# Side-chain changes in a minibinder against a Pseudomonadota proteophosphoglycan

The starting design was an 88-residue helical minibinder modelled across two patches of a proteophosphoglycan from Pseudomonadota. All structures and binding outcomes described here came from computation, not experiment.

Target sequence: MTAGKLSEGTLSLPSSSPGPGREPQQCGEFAIRIGRDGTWYYLNSPIGRKPLVKLFSTVLRREPDGDYWLVTPYERGRIEVEDVPFVAVEVTAEGAGPAQRLRFRTNLDDEVVADKDHPIRVLQQPGTGEPTPYIMVRDGLEARLTRPVFYELVELGESRHEDGEEQLGVWSSGQFFLLGRTDAEA

Starting design: NEKKELYKYIRRRREEIRNGNAEIPVDDKEYLIYLLLLSILESMGLSEEEEEELFEKFLEDEEYEYYEDDEDISPYEYLQRKLNGKNR

Computed backbone of the complex, before any changes:
């Protein structure tokens, strides 16, 4: 396994940092998984310590290829993330209309206000059309909204009739985020 | 005491890995987590005493809440009810 990951030759950037500033040791894959509910596992056992998991999340990175890594100054390893690494468990609305601010709190107590740089994204599941809502937390790391949080957004939503269909969206920070529309049109 | 001995052990193992005398144990049930913790703490530029104290603090037992979606109505159904009017 580690031998197959030494091919991370792209980690050898033009930077010439011999000695203390060397690149982190490439470890291939860590046996760490983030479940759909935001629980961190090591070797399929819950890590079970929130402060530790919060600290690990500060070194979580998503690469352009979509893989997730834990990267410290000394080592790096890929981890498994079943969907997204965070779960948004609370939303608070302040203000009204386009000036409304929607603040989300994750299961690891990160907070983010939905805006242009932290958009709400609702993915339609292939086949079923089931909406799966997400919020961008930082740097390609998203949180999935729990059902209660999503339903709060739906209740805060504003309907719009466009192109013969009804659309529901919600304002935050001057941005209108689409939550859904009436049933699919051929 | 137990955590102090663990800290000293993990520090020694880290040095062995950095000197090329061992590999990072990606499948060891306990070691990787402690190594990652220590690596993050070391990057903070702490004194050894401060590093040890935080190492122990982050390993204290605290319950971790597991989140489950327990709403009966699906997101699709909820959304459609809202869009199709007040069919409560």
């Amino acid at each position: 396994m580690t031998a197959g990951k030494l091919s991370e030759g792209t980690l050898s950037l033009p930077s010439s940092s011999p000695g203390p500033g060397r690149e982190p040791q490439q470890c291939g894959e860590f046996a760490i998984r983030i479940g759909r509910d935001g629980t961190w596992y090591y070797l399929n056992s819950p890590i079970g310590r929130k402060p530790l998991v919060k600290l690990f999340s500060t070194v979580l990175r998503r690469e352009p290829d979509g893989d997730y890594w834990l990267v410290t100054p000394y080592e790096r390893g890929r981890i498994e993330v079943e969907d997204v690494p965070f779960v948004a468990v609370e939303v608070t609305a302040e203000g009204a209309g386009p000036a409304q601010r929607l603040r989300f709190r994750t299961n690891l107590d990160d907070e983010v206000v939905a805006d242009k740089d932290h958009p709400i994204r609702v993915l339609q599941q292939p086949g079923t059309g089931e909406p799966t809502p997400y919020i961008m937390v930082r740097d390609g790391l998203e949180a999935r909204l729990t059902r209660p949080v999503f339903y709060e957004l739906v209740e805060l939503g504003e309907s719009r009739h466009e192109d013969g269909e009804e659309q529901l969206g919600v304002w935050s920070s001057g941005q209108f985020f689409l939550l859904g529309r009436t049933d699919a049109e051929a | 005491n137990e955590k102090k001995e663990l800290y000293k052990y993990i520090r020694r193992r880290r040095e062995e890995i950095r000197n090329g005398n061992a590999e990072i144990p990606v499948d060891d049930k306990e070691y990787l987590i402690y190594l990652l913790l220590l690596s993050i703490l070391e990057s903070m530029g702490l004194s050894e005493e401060e590093e040890e104290e935080l190492f122990e603090k982050f390993l204290e037992d605290e319950e971790y809440e597991y989140y489950e979606d327990d709403e009966d109505i699906s997101p699709y159904e909820y959304l459609q009810r809202k869009l199709n009017g007040k069919n409560r």

Binder helix 2 laid L32, L36 and I40 along a hydrophobic patch that included target F30, Y42, L55 and F56. A long, acidic loop then passed target R49 and R147, and helix 4 covered a second patch around target Y151 and L168. Each variant was compared with its parent, the best design up to that point.

## I to L at position 33, F to Y at position 58

Once these changes were introduced, the predicted interaction strengthened. In helix 2, L33 kept target Y42 and F56 but traded I32 for I47, perhaps because leucine branches farther from the backbone. In helix 3, Y58 rested on target P51 and L55 as phenylalanine had. Binder E62 also gained a backbone hydrogen bond to target K50. Neither change could be credited alone, and both were carried forward.

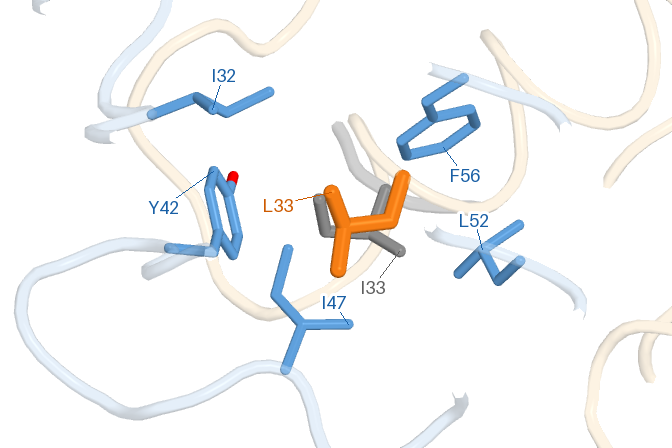
I to L at position 33 near target I32, Y42, I47 and F56, with the old side chain gray, the new one orange and target residues blue. Dashes in these pictures mark polar contacts in a single prediction; a bond that most other predictions lack is treated as absent in the text.

## R to L at position 14, L to M at 37, Y to H at 67, N to K at 87

The modelled interface was much poorer than the parent's. In the long loop, Y67 had covered target V87, V89, N107 and T146, whereas the smaller histidine reached only V89, a plausible source of the loss. In helix 2, M37 added target L55 to its contact with L52. Binder positions 14 and 87 made no lasting contact before or after.

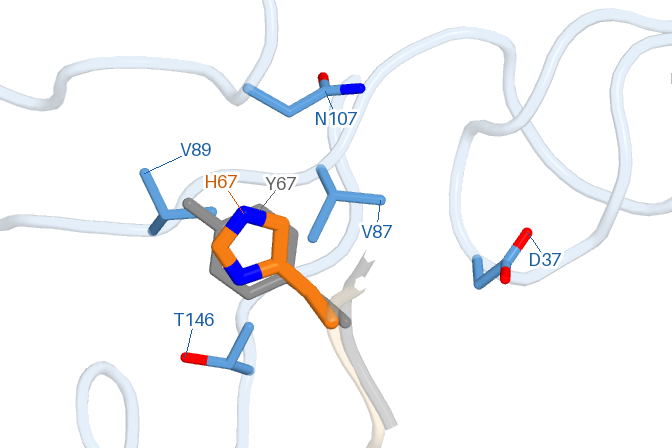
Y to H at position 67, beside target V87, V89, N107 and T146.

## K to F at position 29, L to F at 37, L to Q at 83, K to E at 86

The predicted binding outlook was strongly negative. L83 in helix 4 had nestled among target E166, Q167, L168, R181 and T182. Glutamine retained only T182, suggesting that this recess suited a nonpolar group. Binder F29 exchanged a backbone hydrogen bond to target Y42 for packing against Y42 and L43. Binder F37 added target L55, while position 86 stayed clear of the target.

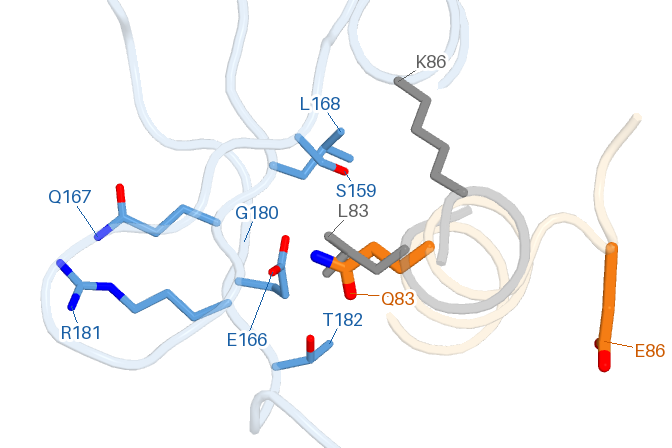
L to Q at position 83 and K to E at 86, with target E166, Q167, L168, R181 and T182.

## E to L at position 30, D to N at 61, D to H at 69, L to I at 79

Predicted binding was severely impaired. Three loop carboxylates disappeared along with their salt bridges: binder E30 and D61 had paired with target R49, and D69 with target R144. Their replacements only grazed the surface, so lost charge pairing was a likely contributor. In helix 4, I79 also turned from target L168 and L179 toward P131 and F150.

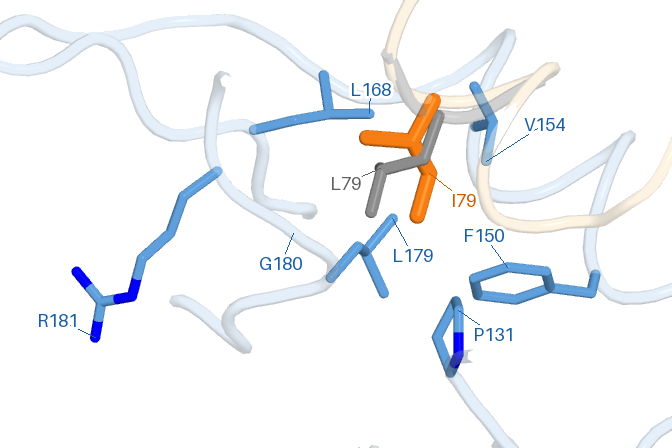
L to I at position 79, among target P131, F150, L168 and L179.

## I to V at position 40, Q to F at 80

As far as modelled binding went, this pair was detrimental. Valine, one carbon shorter, still met target L55 and V59 from helix 2 but no longer reached F56. In helix 4, Q80 had hydrogen-bonded to the backbone of target R181 and D183, whereas phenylalanine found no stable partner. Either loss could have mattered.

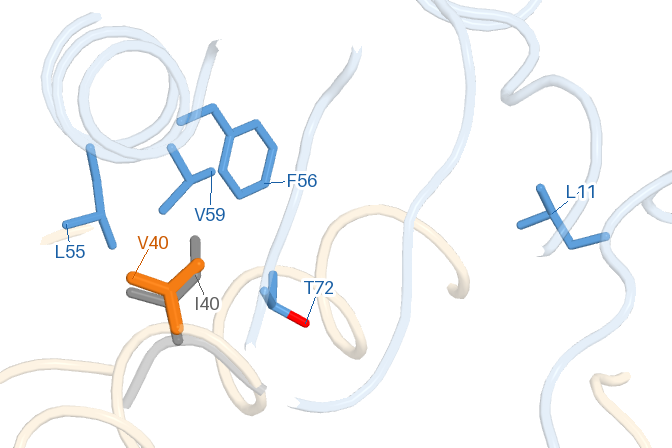
I to V at position 40, facing target L55, F56 and V59.

## L to M at position 36, E to F at 60

From what the model said, these changes greatly diminished binding. In helix 2, M36 kept target F30 and F56 and swapped E75 for L70. Binder E60 had only brushed target R49 and P51, but with phenylalanine there, its neighbors L59, D61 and E62 lost interactions with target R49 and K50. A disturbed loop may therefore have contributed.

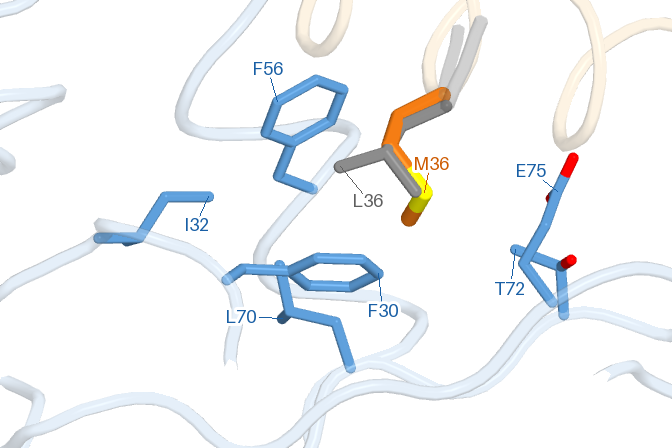
L to M at position 36, near target F30, F56, L70 and E75.

## L to I at position 54, E to R at 62

With these changes in place, the predicted interaction weakened sharply. Binder E62 had made backbone hydrogen bonds with target G48 and K50, while arginine kept only a contact with P51. A positive charge may have sat poorly beside target R49 and K50. Position 54 in helix 3 stayed off the interface, though β-branched isoleucine could have strained that helix.

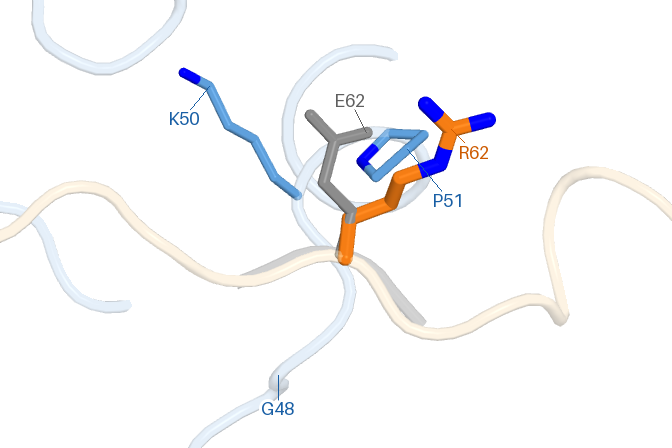
E to R at position 62, beside target G48, K50 and P51.

## L to E at position 59, Y to N at 76

The computed interface was worse than the parent's. In helix 3, E59 formed a salt bridge with target R49 in place of leucine's packing and backbone hydrogen bond. In helix 4, N76 kept tyrosine's contacts with target P131 and D183 and added a backbone bond to E130, while binder L79 lost target L168. The new polar bonds may not have repaid the lost nonpolar surface.

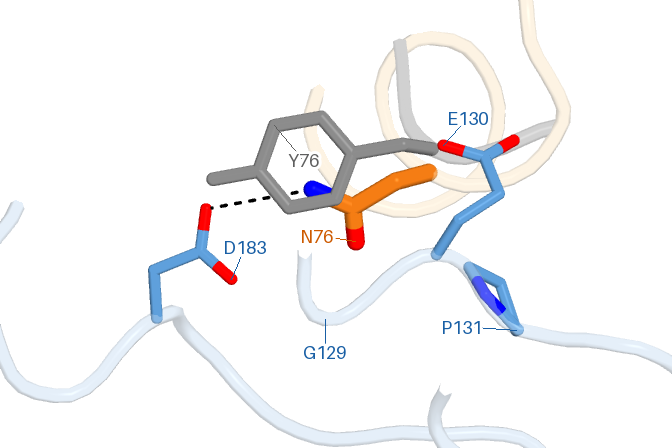
Y to N at position 76, with target E130, P131 and D183.

## R to A at position 14, E to D at 42, Y to E at 64, P to L at 75

The predicted binding outlook was roughly neutral. Loop residue E64 gave up tyrosine's packing on target T39, K50 and V53 and its hydrogen bonds. At the start of helix 4, L75 kept target P131, R147, F150 and Y151, added P133 and made a backbone bond to E130, possibly compensating. Binder D42 still touched target Y74, and A14 remained out of contact. Binder E62 lost its bond to target K50, so that bond appeared dispensable. The parent was retained.

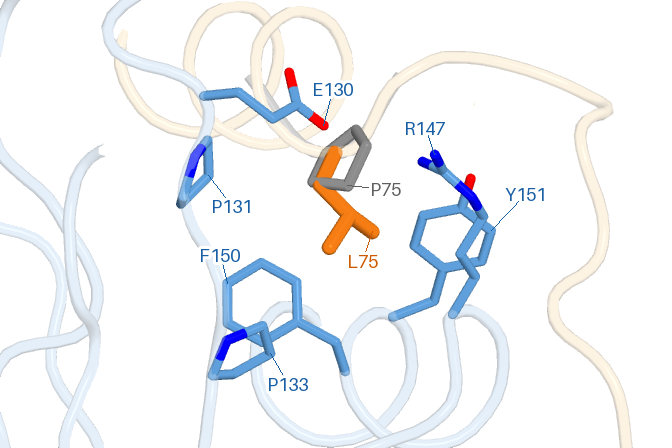
P to L at position 75, against target P131, P133, R147, F150 and Y151.

## L to F at position 32, L to Y at 35, Q to M at 80, N to K at 84

Modelled binding was improved. In helix 2, F32 set an aromatic ring against target F30 and Y42, which leucine had also touched. Binder L35 had scarcely reached target E75, whereas tyrosine both packed against it and hydrogen-bonded to it. In helix 4, M80 replaced glutamine's hydrogen bonds with packing on target T182, which K84, like asparagine, only skimmed. Binder V26 also gained target C27. The aromatic pair offered a plausible but unisolated explanation, and all four changes passed into the new parent.

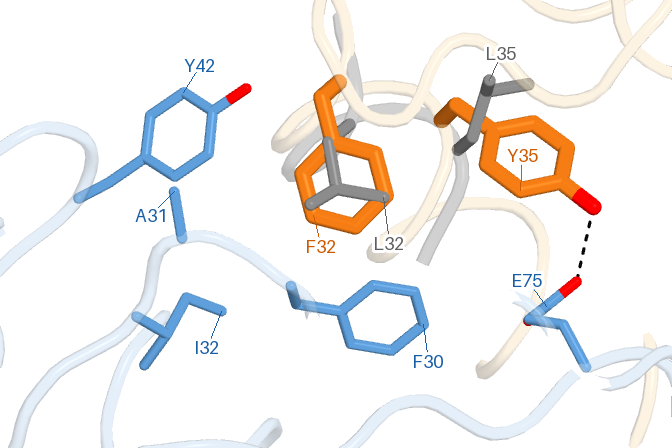
L to F at position 32 and L to Y at 35, with target F30, Y42 and E75.

## R to S at position 18, F to L at 32, L to F at 36, E to D at 62

For predicted binding, this set was detrimental. Binder F36 spread from target F56 onto F30, V59, L70, T72 and E75, and L32 kept phenylalanine's partners. However, S18 in helix 1 lost target Y74, binder D62 lost the backbone bond to target K50, and binder I24 and V26 lost contacts around target C27. The bulkier ring may have displaced that loop.

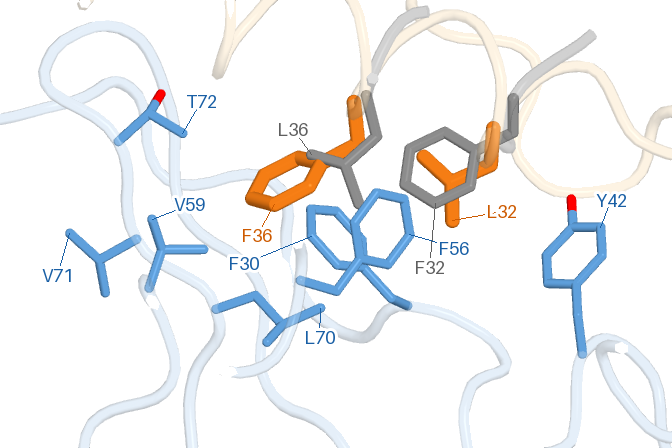
L to F at position 36 and F to L at 32, near target F30, Y42, F56 and L70.

## R to L at position 18, L to W at 59, D to Q at 69, E to S at 71

The model indicated that these changes diminished binding. In the long loop, Q69 reduced the salt bridge with target R144 to a hydrogen bond and lost R147. Binder S71 kept its backbone bond to target R147 but no longer lay against R147, P148 and Y151. Both acids had probably suited this basic patch. Binder L18 held target Y74 and W59 added target L52, while binder I24 and V26 again lost contacts.

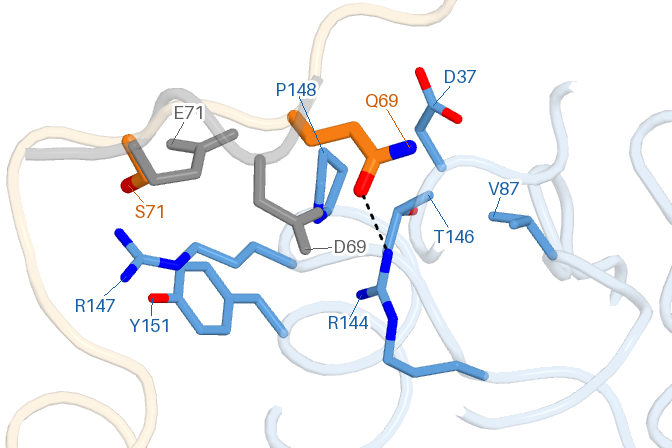
D to Q at position 69 and E to S at 71, with target R144, R147, P148 and Y151.

## K to H at position 29, S to A at 39, E to R at 42, M to F at 80

Once these changes were made, the predicted interaction weakened greatly and the binder shifted on the target. In helix 2, A39 touched target T72 and Y74 but lacked serine's hydroxyl to bond with E75, and R42 drew away from target Y74. Binder H29 settled on target L43, while F80 only grazed target T182. Weaker anchoring of helix 2 may have allowed the shift.

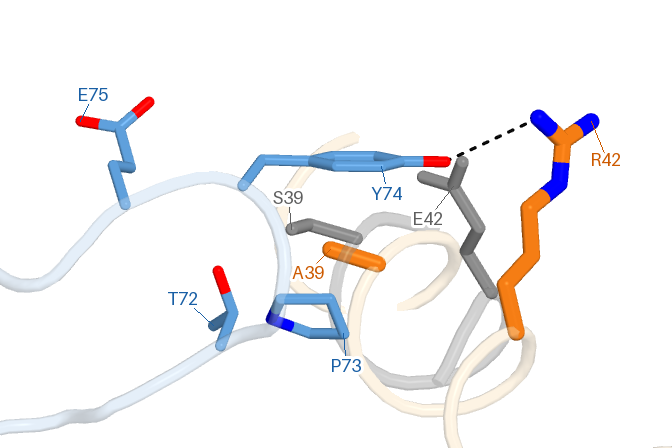
S to A at position 39 and E to R at 42, beside target T72, Y74 and E75.

## F to R at position 32, E to S at 42, P to G at 75, K to L at 86

The modelled interface fell below the parent's. Binder R32 gained a salt bridge to target E75 but left Y42. Binder G75 made backbone bonds yet surrendered proline's packing on target P131, R147, F150 and Y151. Since leucine had been tolerated there, a nonpolar side chain seemed more important than proline itself. Binder S42 kept target Y74, and L86 picked up target E158 and S159.

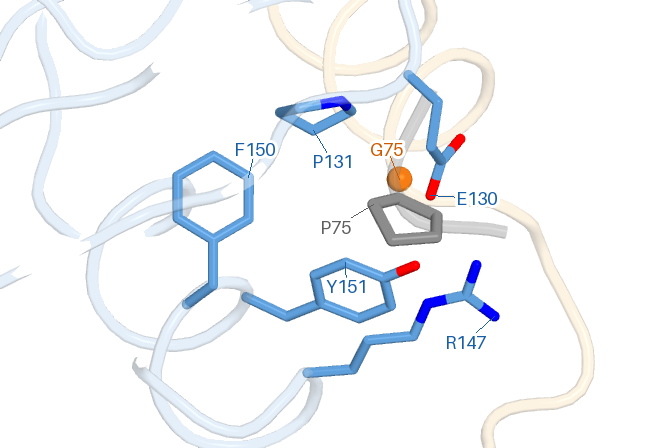
P to G at position 75, near target P131, R147, F150 and Y151.

## F to M at position 32, L to M at 83

The predicted binding outlook was markedly negative. Both methionines kept their predecessors' partners, and binder M83 even added target G180, so their own contacts did not explain the drop. Binder I24 and V26 lost their hold on target C27, as V26 had when leucine replaced F32, hinting that the ring helped position this loop.

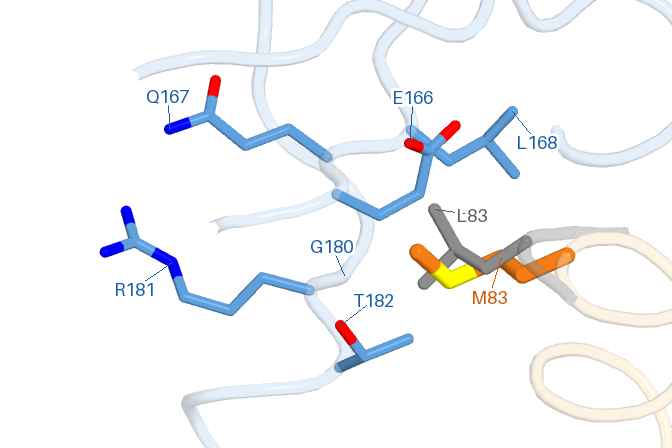
L to M at position 83, among target E166, Q167, L168, G180, R181 and T182.

## The resulting design and the target's preferences

The best design carried I to L at position 33, F to Y at 58, L to F at 32, L to Y at 35, Q to M at 80 and N to K at 84. It was predicted to bind far better than the start, with a confidently modelled interface.

Final design: NEKKELYKYIRRRREEIRNGNAEIPVDDKEYFLYYLLLSILESMGLSEEEEEELFEKYLEDEEYEYYEDDEDISPYEYLMRKLKGKNR

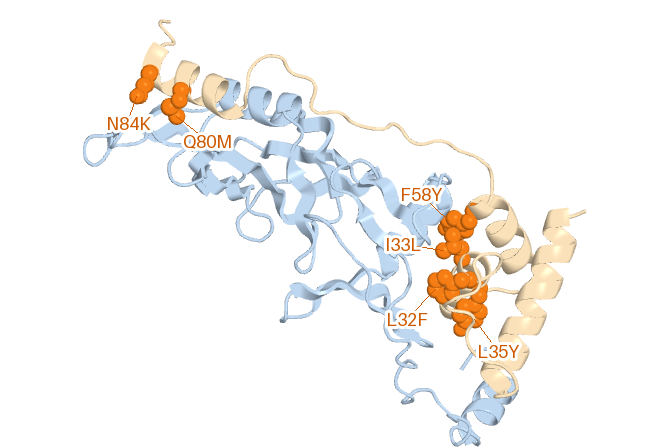
The whole final complex, with the target pale blue, the binder pale orange and side chains that differ from the start as orange spheres.

Because changes always came in groups, single-position preferences remained inferences. On helix 2, the predictions favored F32 against target F30 and Y42, aliphatic L33, L36 and I40 around target F56, and hydroxyl-bearing Y35 and S39 for target E75. In the long loop, they favored acidic D61 and D69 opposite target R49 and R144, E71 along target R147, and a large aromatic at binder position 67. On helix 4, they favored proline or leucine at position 75 against target F150 and Y151, and leucines at 79 and 83 beside target L168.

The predictions disfavored variants that removed the loop's salt bridges, placed a positive charge near target R49 and K50, shortened packed side chains at binder positions 40 or 75, or replaced F32 or L83. Extra contacts at one residue were a poor guide when the surrounding loops lost theirs.